Reading the Mutations of a Helical Minibinder

The target, an inhibitor of vertebrate lysozyme family protein from Burkholderia pseudomallei: MIRSFFPSSIRRAALAATIAGIAGAAVAADEPAPTFSEAIAQSAHRAEWKRMISSEKRVPGWLKSDNRVSSPYRREQVEGASYLVGWMCKPHDCAANQFYGVIDEDSHRMWGMLVTLPQTPGAYDAPSKYASFRWFGKPDERMKTYLQDQLKQDPNWK

The starting binder, 64 residues long: SEAEKQLESLIDYFAELVQKAVEALRNPSKDGSASLSAIFFEIRKLRRALEEYYRARQERRRQQ

Folding the sequences together gives this model.
Amino acid sequence: MIRSFFPSSIRRAALAATIAGIAGAAVAADEPAPTFSEAIAQSAHRAEWKRMISSEKRVPGWLKSDNRVSSPYRREQVEGASYLVGWMCKPHDCAANQFYGVIDEDSHRMWGMLVTLPQTPGAYDAPSKYASFRWFGKPDERMKTYLQDQLKQDPNWK
Amino acid sequence: SEAEKQLESLIDYFAELVQKAVEALRNPSKDGSASLSAIFFEIRKLRRALEEYYRARQERRRQQ
Repeated sequence: MIRSFFPSSIRRAALAATIAGIAGAAVAADEPAPTFSEAIAQSAHRAEWKRMISSEKRVPGWLKSDNRVSSPYRREQVEGASYLVGWMCKPHDCAANQFYGVIDEDSHRMWGMLVTLPQTPGAYDAPSKYASFRWFGKPDERMKTYLQDQLKQDPNWK
Repeated sequence: SEAEKQLESLIDYFAELVQKAVEALRNPSKDGSASLSAIFFEIRKLRRALEEYYRARQERRRQQ
């Protein structure tokens, strides 16, 4: 990765610079924010999503489906580069089947972390002890740390 | 919009999870206790999703 994503030291992207600049923003402000699933489906990103998914074996069907639960995405600025960040999960089984993702808006390259919990009684009380992680897009160590930090910010993750 | 579909789906699923929690509380068992833990984890994930949509909307309004 030409532009490594810094771990943890750049967490204040929501500083709300309040620089109004986009005519579309006025219309969009009254609607719910766009989803991470939509970002993947944009014409600029769709081919890279499909390539990343097809390069992996045994990808769960929910992740390939159009019918995913999705967060909104947020934009992060790191060393002058712009990234879209969000998460998706399996409908009706979200806690045990999560995907955290990052899209580089300039290169359209993507990375992700699939998080799976077993159906073991203790797993939901101590998910960090039971979780399995699967990396998509060959993230480097800084990107792996960033993706894990997104998961760990969830108060459910103990 | 896709976000509206997401919010509608989250609300519908939230209602389903509440019903499951009530059923689990009415029928306490060894399996019921584990089921409640999973149900509450799901509820908290859905609540977090709704909060993220709310915060994102407020942020966009401030940029107007």

The binder's first helix lies against target Pro32, Ser70 and His92. Its second runs from target Tyr124, past Cys94 and Trp87, to Pro72 and Ala29. Every structure and binding effect here is computed, and however plausible, none has been measured.

Each design is built from and compared with the reference, the best design so far. Mutations are in the binder, and the residues they touch are the target's.

1. Four mutations come together: leucine 10 to methionine, glutamate 42 to histidine, arginine 44 to leucine and arginine 60 to phenylalanine. Leu10 grazes Val69, while Glu42 hydrogen-bonds to the Cys94 and Ala95 backbone, Arg44 to Asn156, and Arg60 to the backbone around Glu31. Do they make a better binder? Prediction: no, a worse one. Met10 reaches Trp87, but of those bonds only the one to Ala95 survives, which may explain the loss.

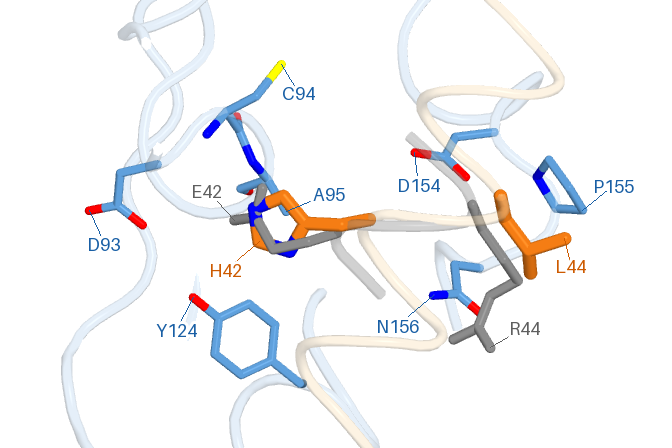
Glutamate 42 to histidine and arginine 44 to leucine near target Ala95 and Asn156, with old side chains gray, new ones orange and target residues blue. The close-ups each come from a single predicted structure, whose polar contacts are dashed; the discussion ignores those that don't recur across predictions.

2. In the second helix, lysine 45 to isoleucine replaces a residue that touches Trp87 and Cys94, hydrogen-bonds to Gln98 and Tyr100, and forms a salt bridge with Asp154. What is the effect on binding? Prediction: positive. Ile45 packs against Trp87, Cys94 and Ala95, and binder Arg48 takes over the Tyr100 bond. This patch seems to prefer a hydrophobic side chain to a partly buried charge. This becomes the reference.

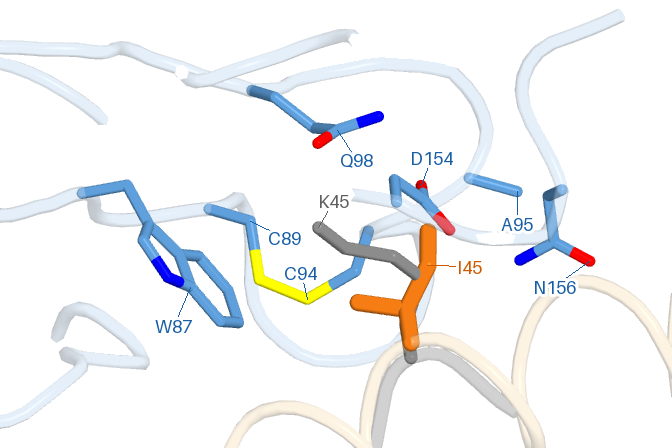
Lysine 45 to isoleucine near target Trp87 and Cys94.

3. Glutamate 42 to lysine comes with tyrosine 53 to phenylalanine. Glu42 bonds to the backbone from Asp93 to Ala95, despite Asp93's like charge, and Tyr53 to that of Ser70. Would you call this a gain or a loss? Prediction: seemingly a loss. Phe53 still packs on Pro72, but both positions lose their hydrogen bonds. Lysine cannot accept bonds from backbone amides, which may outweigh its complementary charge.

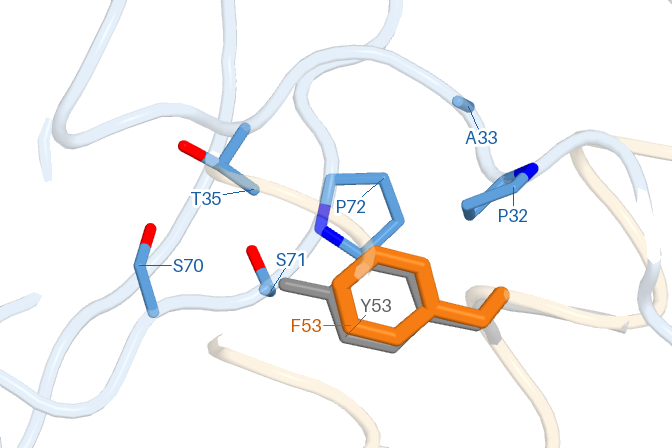
Tyrosine 53 to phenylalanine near target Ser70 and Pro72.

4. Glutamate 42 to glutamine neutralizes that same backbone-binding residue, and leucine 46 to lysine replaces one that brushes Cys94. Gain, loss or wash? Prediction: a large loss. Gln42 keeps its bonds to Cys94 and Ala95, Lys46 presses against Cys94, and binder Tyr13 loses its backbone bonds. Weaker neutral hydrogen bonds or a buried lysine could be responsible.

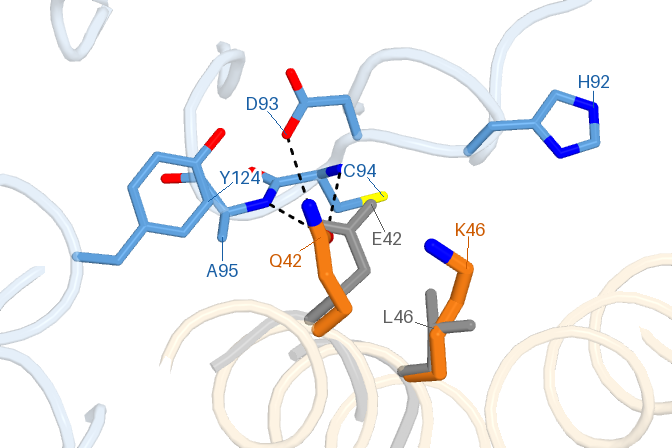
Glutamate 42 to glutamine and leucine 46 to lysine near target Asp93 and Cys94.

5. In the first helix, glutamine 6 to glutamate alters a residue bonded to the Arg68 and Ser70 backbone. Does this improve binding? Prediction: no, it is neither better nor worse. Glu6 loses the Arg68 bond but keeps Ser70 and touches Thr35, apparently an even trade.

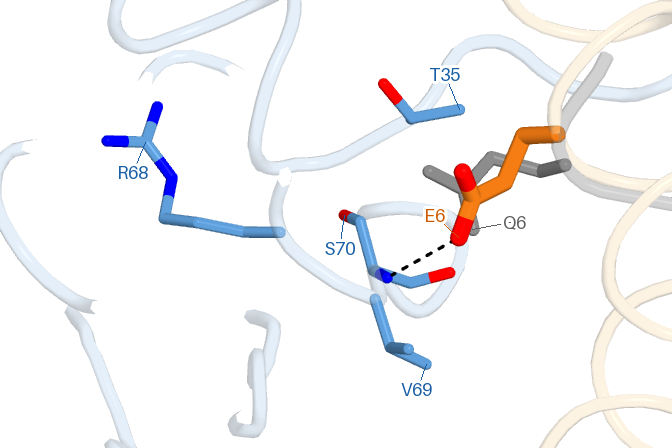
Glutamine 6 to glutamate near target Arg68 and Ser70.

6. Glutamate 42 to serine shortens the backbone-binding side chain, while arginine 48 to glutamate reverses a charge that lies against Trp87 and Asp154 and bonds to Tyr100. Is this a better binder? Prediction: no, a far worse one. No reliable bound arrangement emerges, so explanations are tentative: serine may fall short, and Asp154 may repel Glu48.

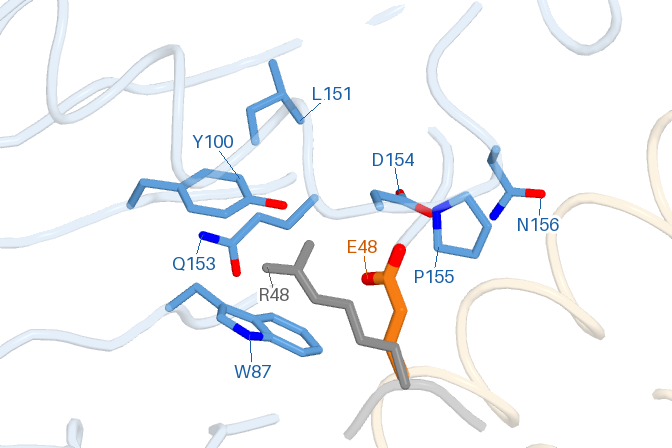
Arginine 48 to glutamate, overlaid on the reference pose near target Tyr100 and Asp154.

7. Alanine 3 to leucine enlarges a first-helix residue resting on Pro32. What is the effect? Prediction: negative, and strongly so. Leu3 only skims Ala33, and binder Glu4 also loses Pro32. There is probably too little room for leucine.

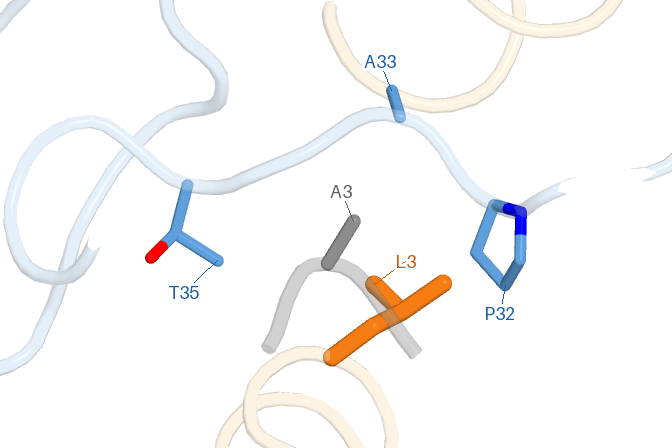
Alanine 3 to leucine near target Pro32 and Ala33.

8. Phenylalanine 14 to tyrosine and valine 18 to glutamate change first-helix residues with no lasting target contact. Do you expect a gain or a loss? Prediction: seemingly a gain. Neither new residue engages the target, so the contacts do not explain it. Both mutations enter the reference.

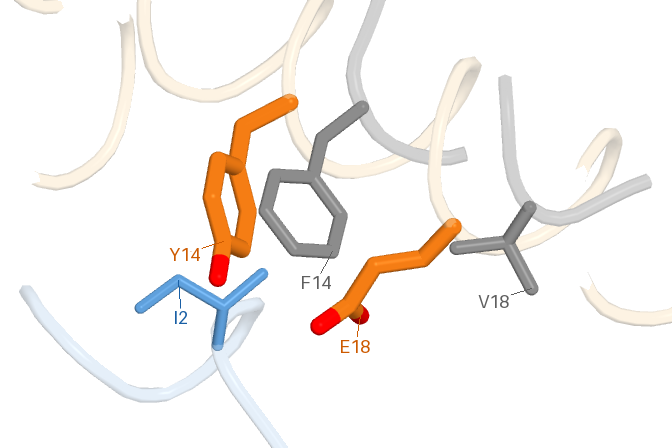
Phenylalanine 14 to tyrosine and valine 18 to glutamate, with target Ile2.

9. Glutamate 4 to leucine removes a charge that sits on Pro32, close to the like-charged Glu31. A quick check: gain, loss or wash? Prediction: loss. Leu4 still touches Pro32, while distant binder Phe41 loses Leu117 and Asn156. The local contacts offer no clear reason.

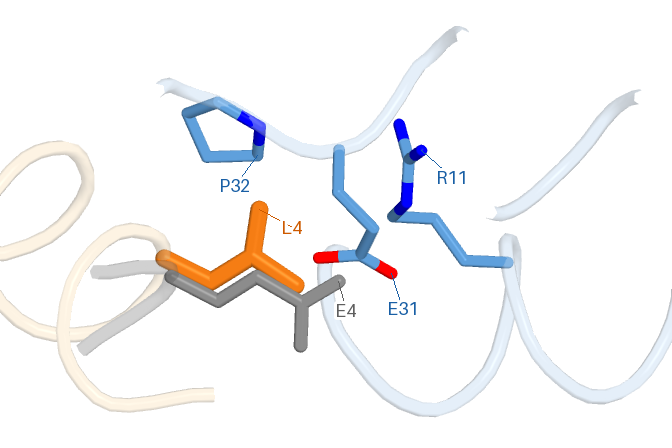
Glutamate 4 to leucine near target Glu31 and Pro32.

10. Glutamine 6 to glutamate is paired with tyrosine 53 to phenylalanine; both old residues bond to the backbone around Ser70. Is this an improvement? Prediction: no, binding is about the same. Glu6 bonds to Thr35 instead, and Phe53 adds packing on Pro32. The tyrosine hydroxyl looks dispensable, which casts suspicion on Lys42 in design 3.

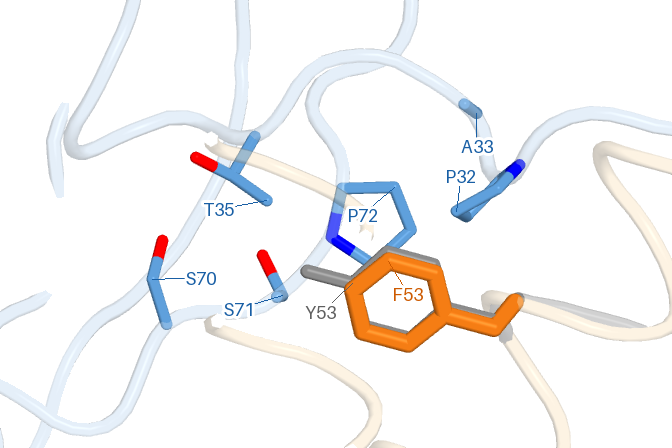
Tyrosine 53 to phenylalanine near target Pro32 and Ser70.

11. In the second helix, arginine 44 to valine replaces a residue hydrogen-bonded to Asn156. Does it make a better binder? Prediction: no, it is no different. Val44 packs on Pro155 and Asn156, perhaps making up for the lost bond.

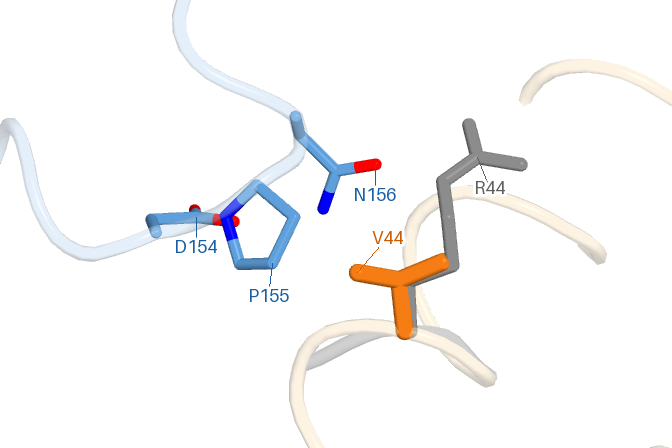
Arginine 44 to valine near target Pro155 and Asn156.

12. Tyrosine 53 to leucine removes the ring lying on Thr35, Ser71 and Pro72, and glutamine 64 to glutamate changes the last residue, which touches Ala29. What is the effect on binding? Prediction: strongly negative. Leu53 retains only Pro72, Glu64 loses contact, and the binder shifts. The ring's broad face probably matters, though neither mutation is tested alone.

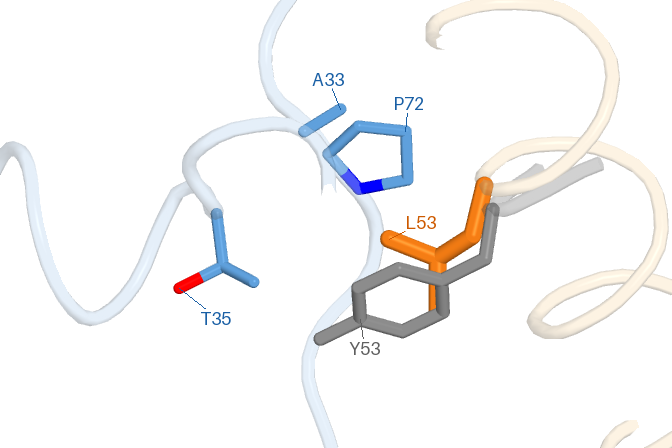
Tyrosine 53 to leucine near target Thr35 and Pro72.

13. The second helix receives phenylalanine 41 to alanine, leucine 46 to isoleucine, arginine 47 to lysine and tyrosine 53 to phenylalanine. Phe41 touches Ala95, Leu117, Tyr124, Pro127 and Asn156; Leu46 brushes Cys94; Arg47 has no steady partner; Tyr53 lies on Pro72. Is this a gain or a loss, in your view? Prediction: seemingly a gain. Ala41 keeps Tyr124 and a backbone bond to Asn156, Ile46 packs on Cys94, and Phe53 reaches Pro32. The helix may sit more snugly, but no single mutation can be credited. This becomes the reference.

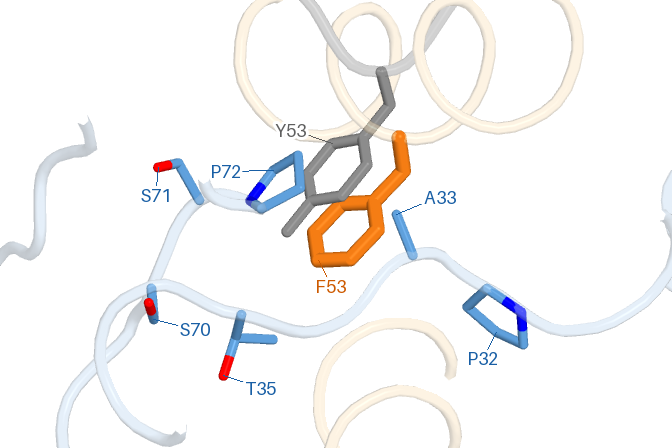
Tyrosine 53 to phenylalanine near target Pro32 and Pro72.

14. Leucine 10 to tryptophan and tyrosine 13 to valine alter contacts with Val69 and His92, while alanine 38 to serine and glutamate 42 to proline alter those with Tyr124 and the Asp93 loop. Gain, loss or wash? Prediction: a large loss. Trp10 reaches Trp87 and Cys94, but the binder moves, and positions 13 and 42 lose their hydrogen bonds. Proline may also distort the helix.

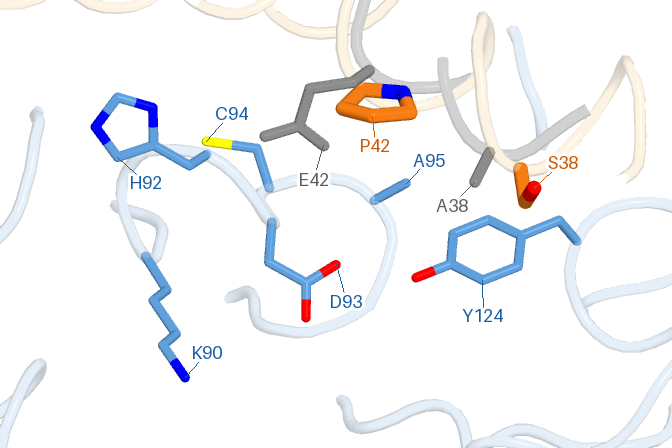
Glutamate 42 to proline and alanine 38 to serine near target Ala95 and Tyr124.

15. This design combines leucine 7 to serine, alanine 34 to serine, arginine 57 to leucine and arginine 60 to lysine. Leu7 touches Pro32, Ala34 has no steady partner, Arg57 touches Asp30, and Arg60 bonds to the Glu31 and Pro32 backbone. Does binding improve? Prediction: no, it regresses. Ser7 and Leu57 lose those partners, Lys60 bonds only to Glu31, and the binder shifts, suggesting a loosened hold around Pro32.

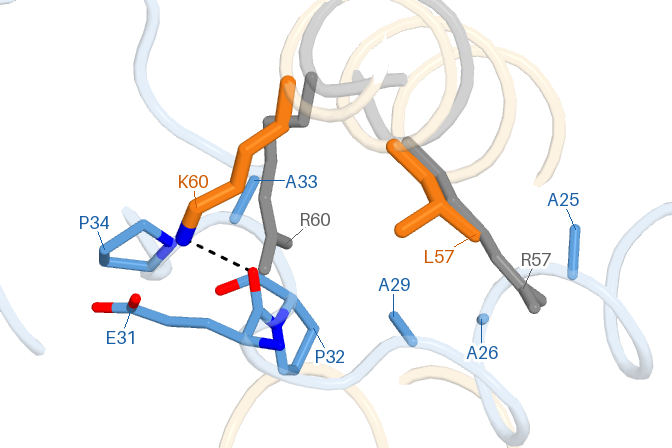
Arginine 60 to lysine and arginine 57 to leucine near target Ala25, Glu31 and Pro32.

16. Glutamate 51 to methionine changes a second-helix residue with no regular target contact. Is the binder any better? Prediction: no, much the same. Met51 finds no partner either, the likely reason.

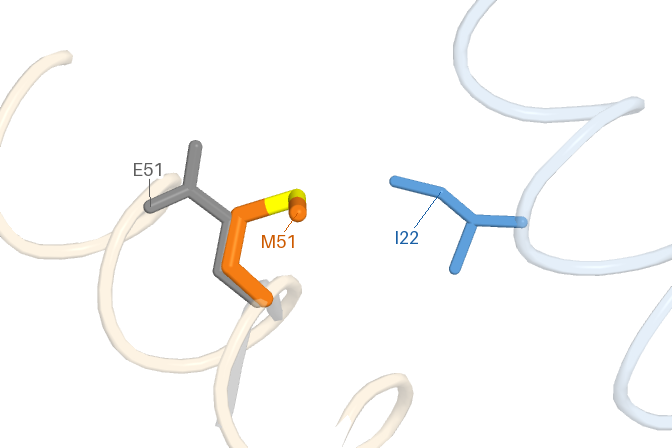
Glutamate 51 to methionine, with target Ile22.

17. Glutamate 8 to aspartate and leucine 50 to methionine lie off the interface. With them come glutamate 52 to aspartate, at a residue packed against and bonded to Trp87, and alanine 56 to methionine, at one grazing Ala33 and Pro72. The effect? Prediction: neutral. Asp52 keeps the Trp87 bond without the packing, while Met56 settles on Ala33, Pro72 and Arg74, possibly compensating.

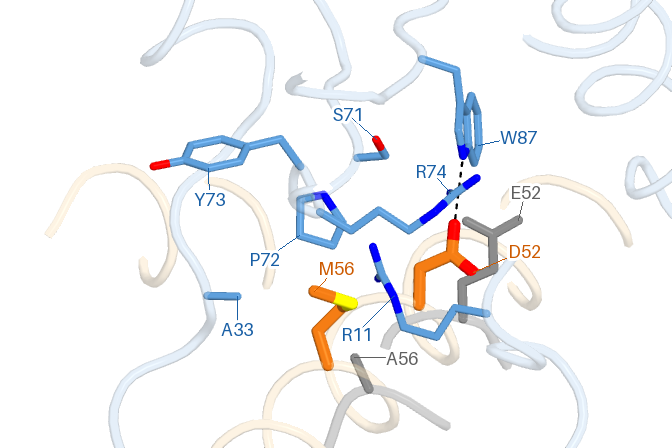
Glutamate 52 to aspartate and alanine 56 to methionine near target Pro72 and Trp87.

18. Aspartate 12 to proline changes a first-helix residue that makes no lasting target contact. Would you call it a gain or a loss? Prediction: seemingly neither, a wash. Pro12 also stays off the target, though proline remains a folding risk within a helix.

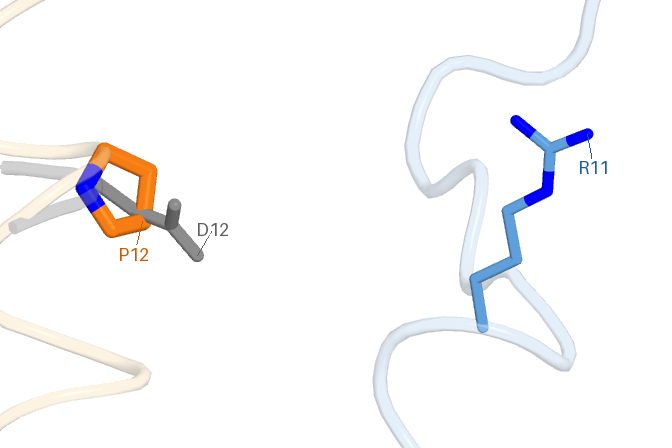
Aspartate 12 to proline, with target Arg11.

19. Glutamate 51 to arginine alters a residue with no steady partner, and glutamate 52 to glutamine alters one touching Pro72 and bonded to Trp87. Gain, loss or wash? Prediction: wash. Arg51 just grazes Pro155, and Gln52 preserves the old contacts, so the Trp87 bond appears not to need a charge.

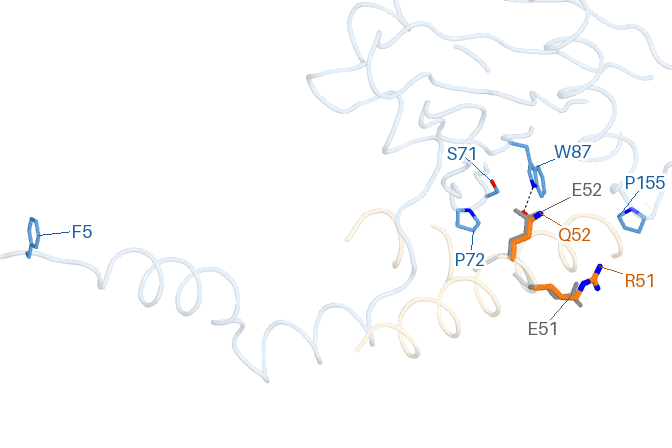
Glutamate 52 to glutamine and glutamate 51 to arginine near target Trp87 and Pro155.

The best design is number 13, which also carries the mutations of designs 2 and 8. Its modelled interface is confident, and it is predicted to bind far better than the start.

Its sequence: SEAEKQLESLIDYYAELEQKAVEALRNPSKDGSASLSAIFAEIRIIKRALEEFYRARQERRRQQ

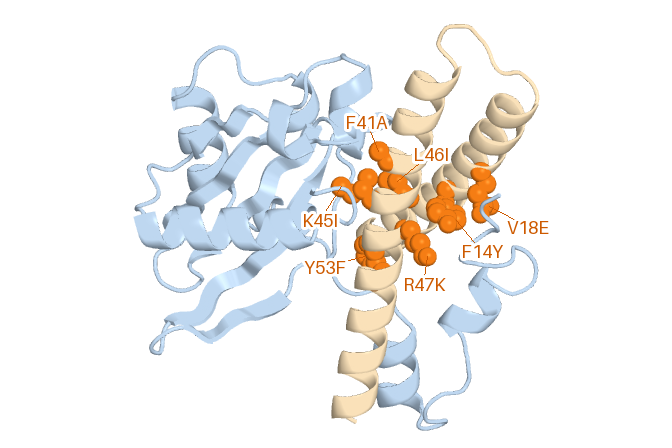
The final complex, with the target pale blue, the binder pale orange and side chains that differ from the start as orange spheres.

What does this target want? The predictions favor hydrophobic packing against target Trp87 and Cys94, supplied by binder Ile45 with Ile46 alongside. They favor glutamate at binder position 42, bonded to the target backbone from Asp93 to Ala95: every design replacing it fares worse, though always with other mutations present. Around target Pro32 and Pro72, they favor a small residue at binder position 3, glutamate over leucine at 4, and an aromatic ring at 53.

Less directly, they support keeping binder Leu7, Tyr13, Arg48 and Arg60. Binder position 52 accepts various hydrogen-bond acceptors for target Trp87, position 41 can be small, and positions 6, 44 and 51 tolerate the substitutions tried. The predictions argue against bulk at binder position 3, lysine beside target Cys94 and, more tentatively, an acidic residue facing target Asp154.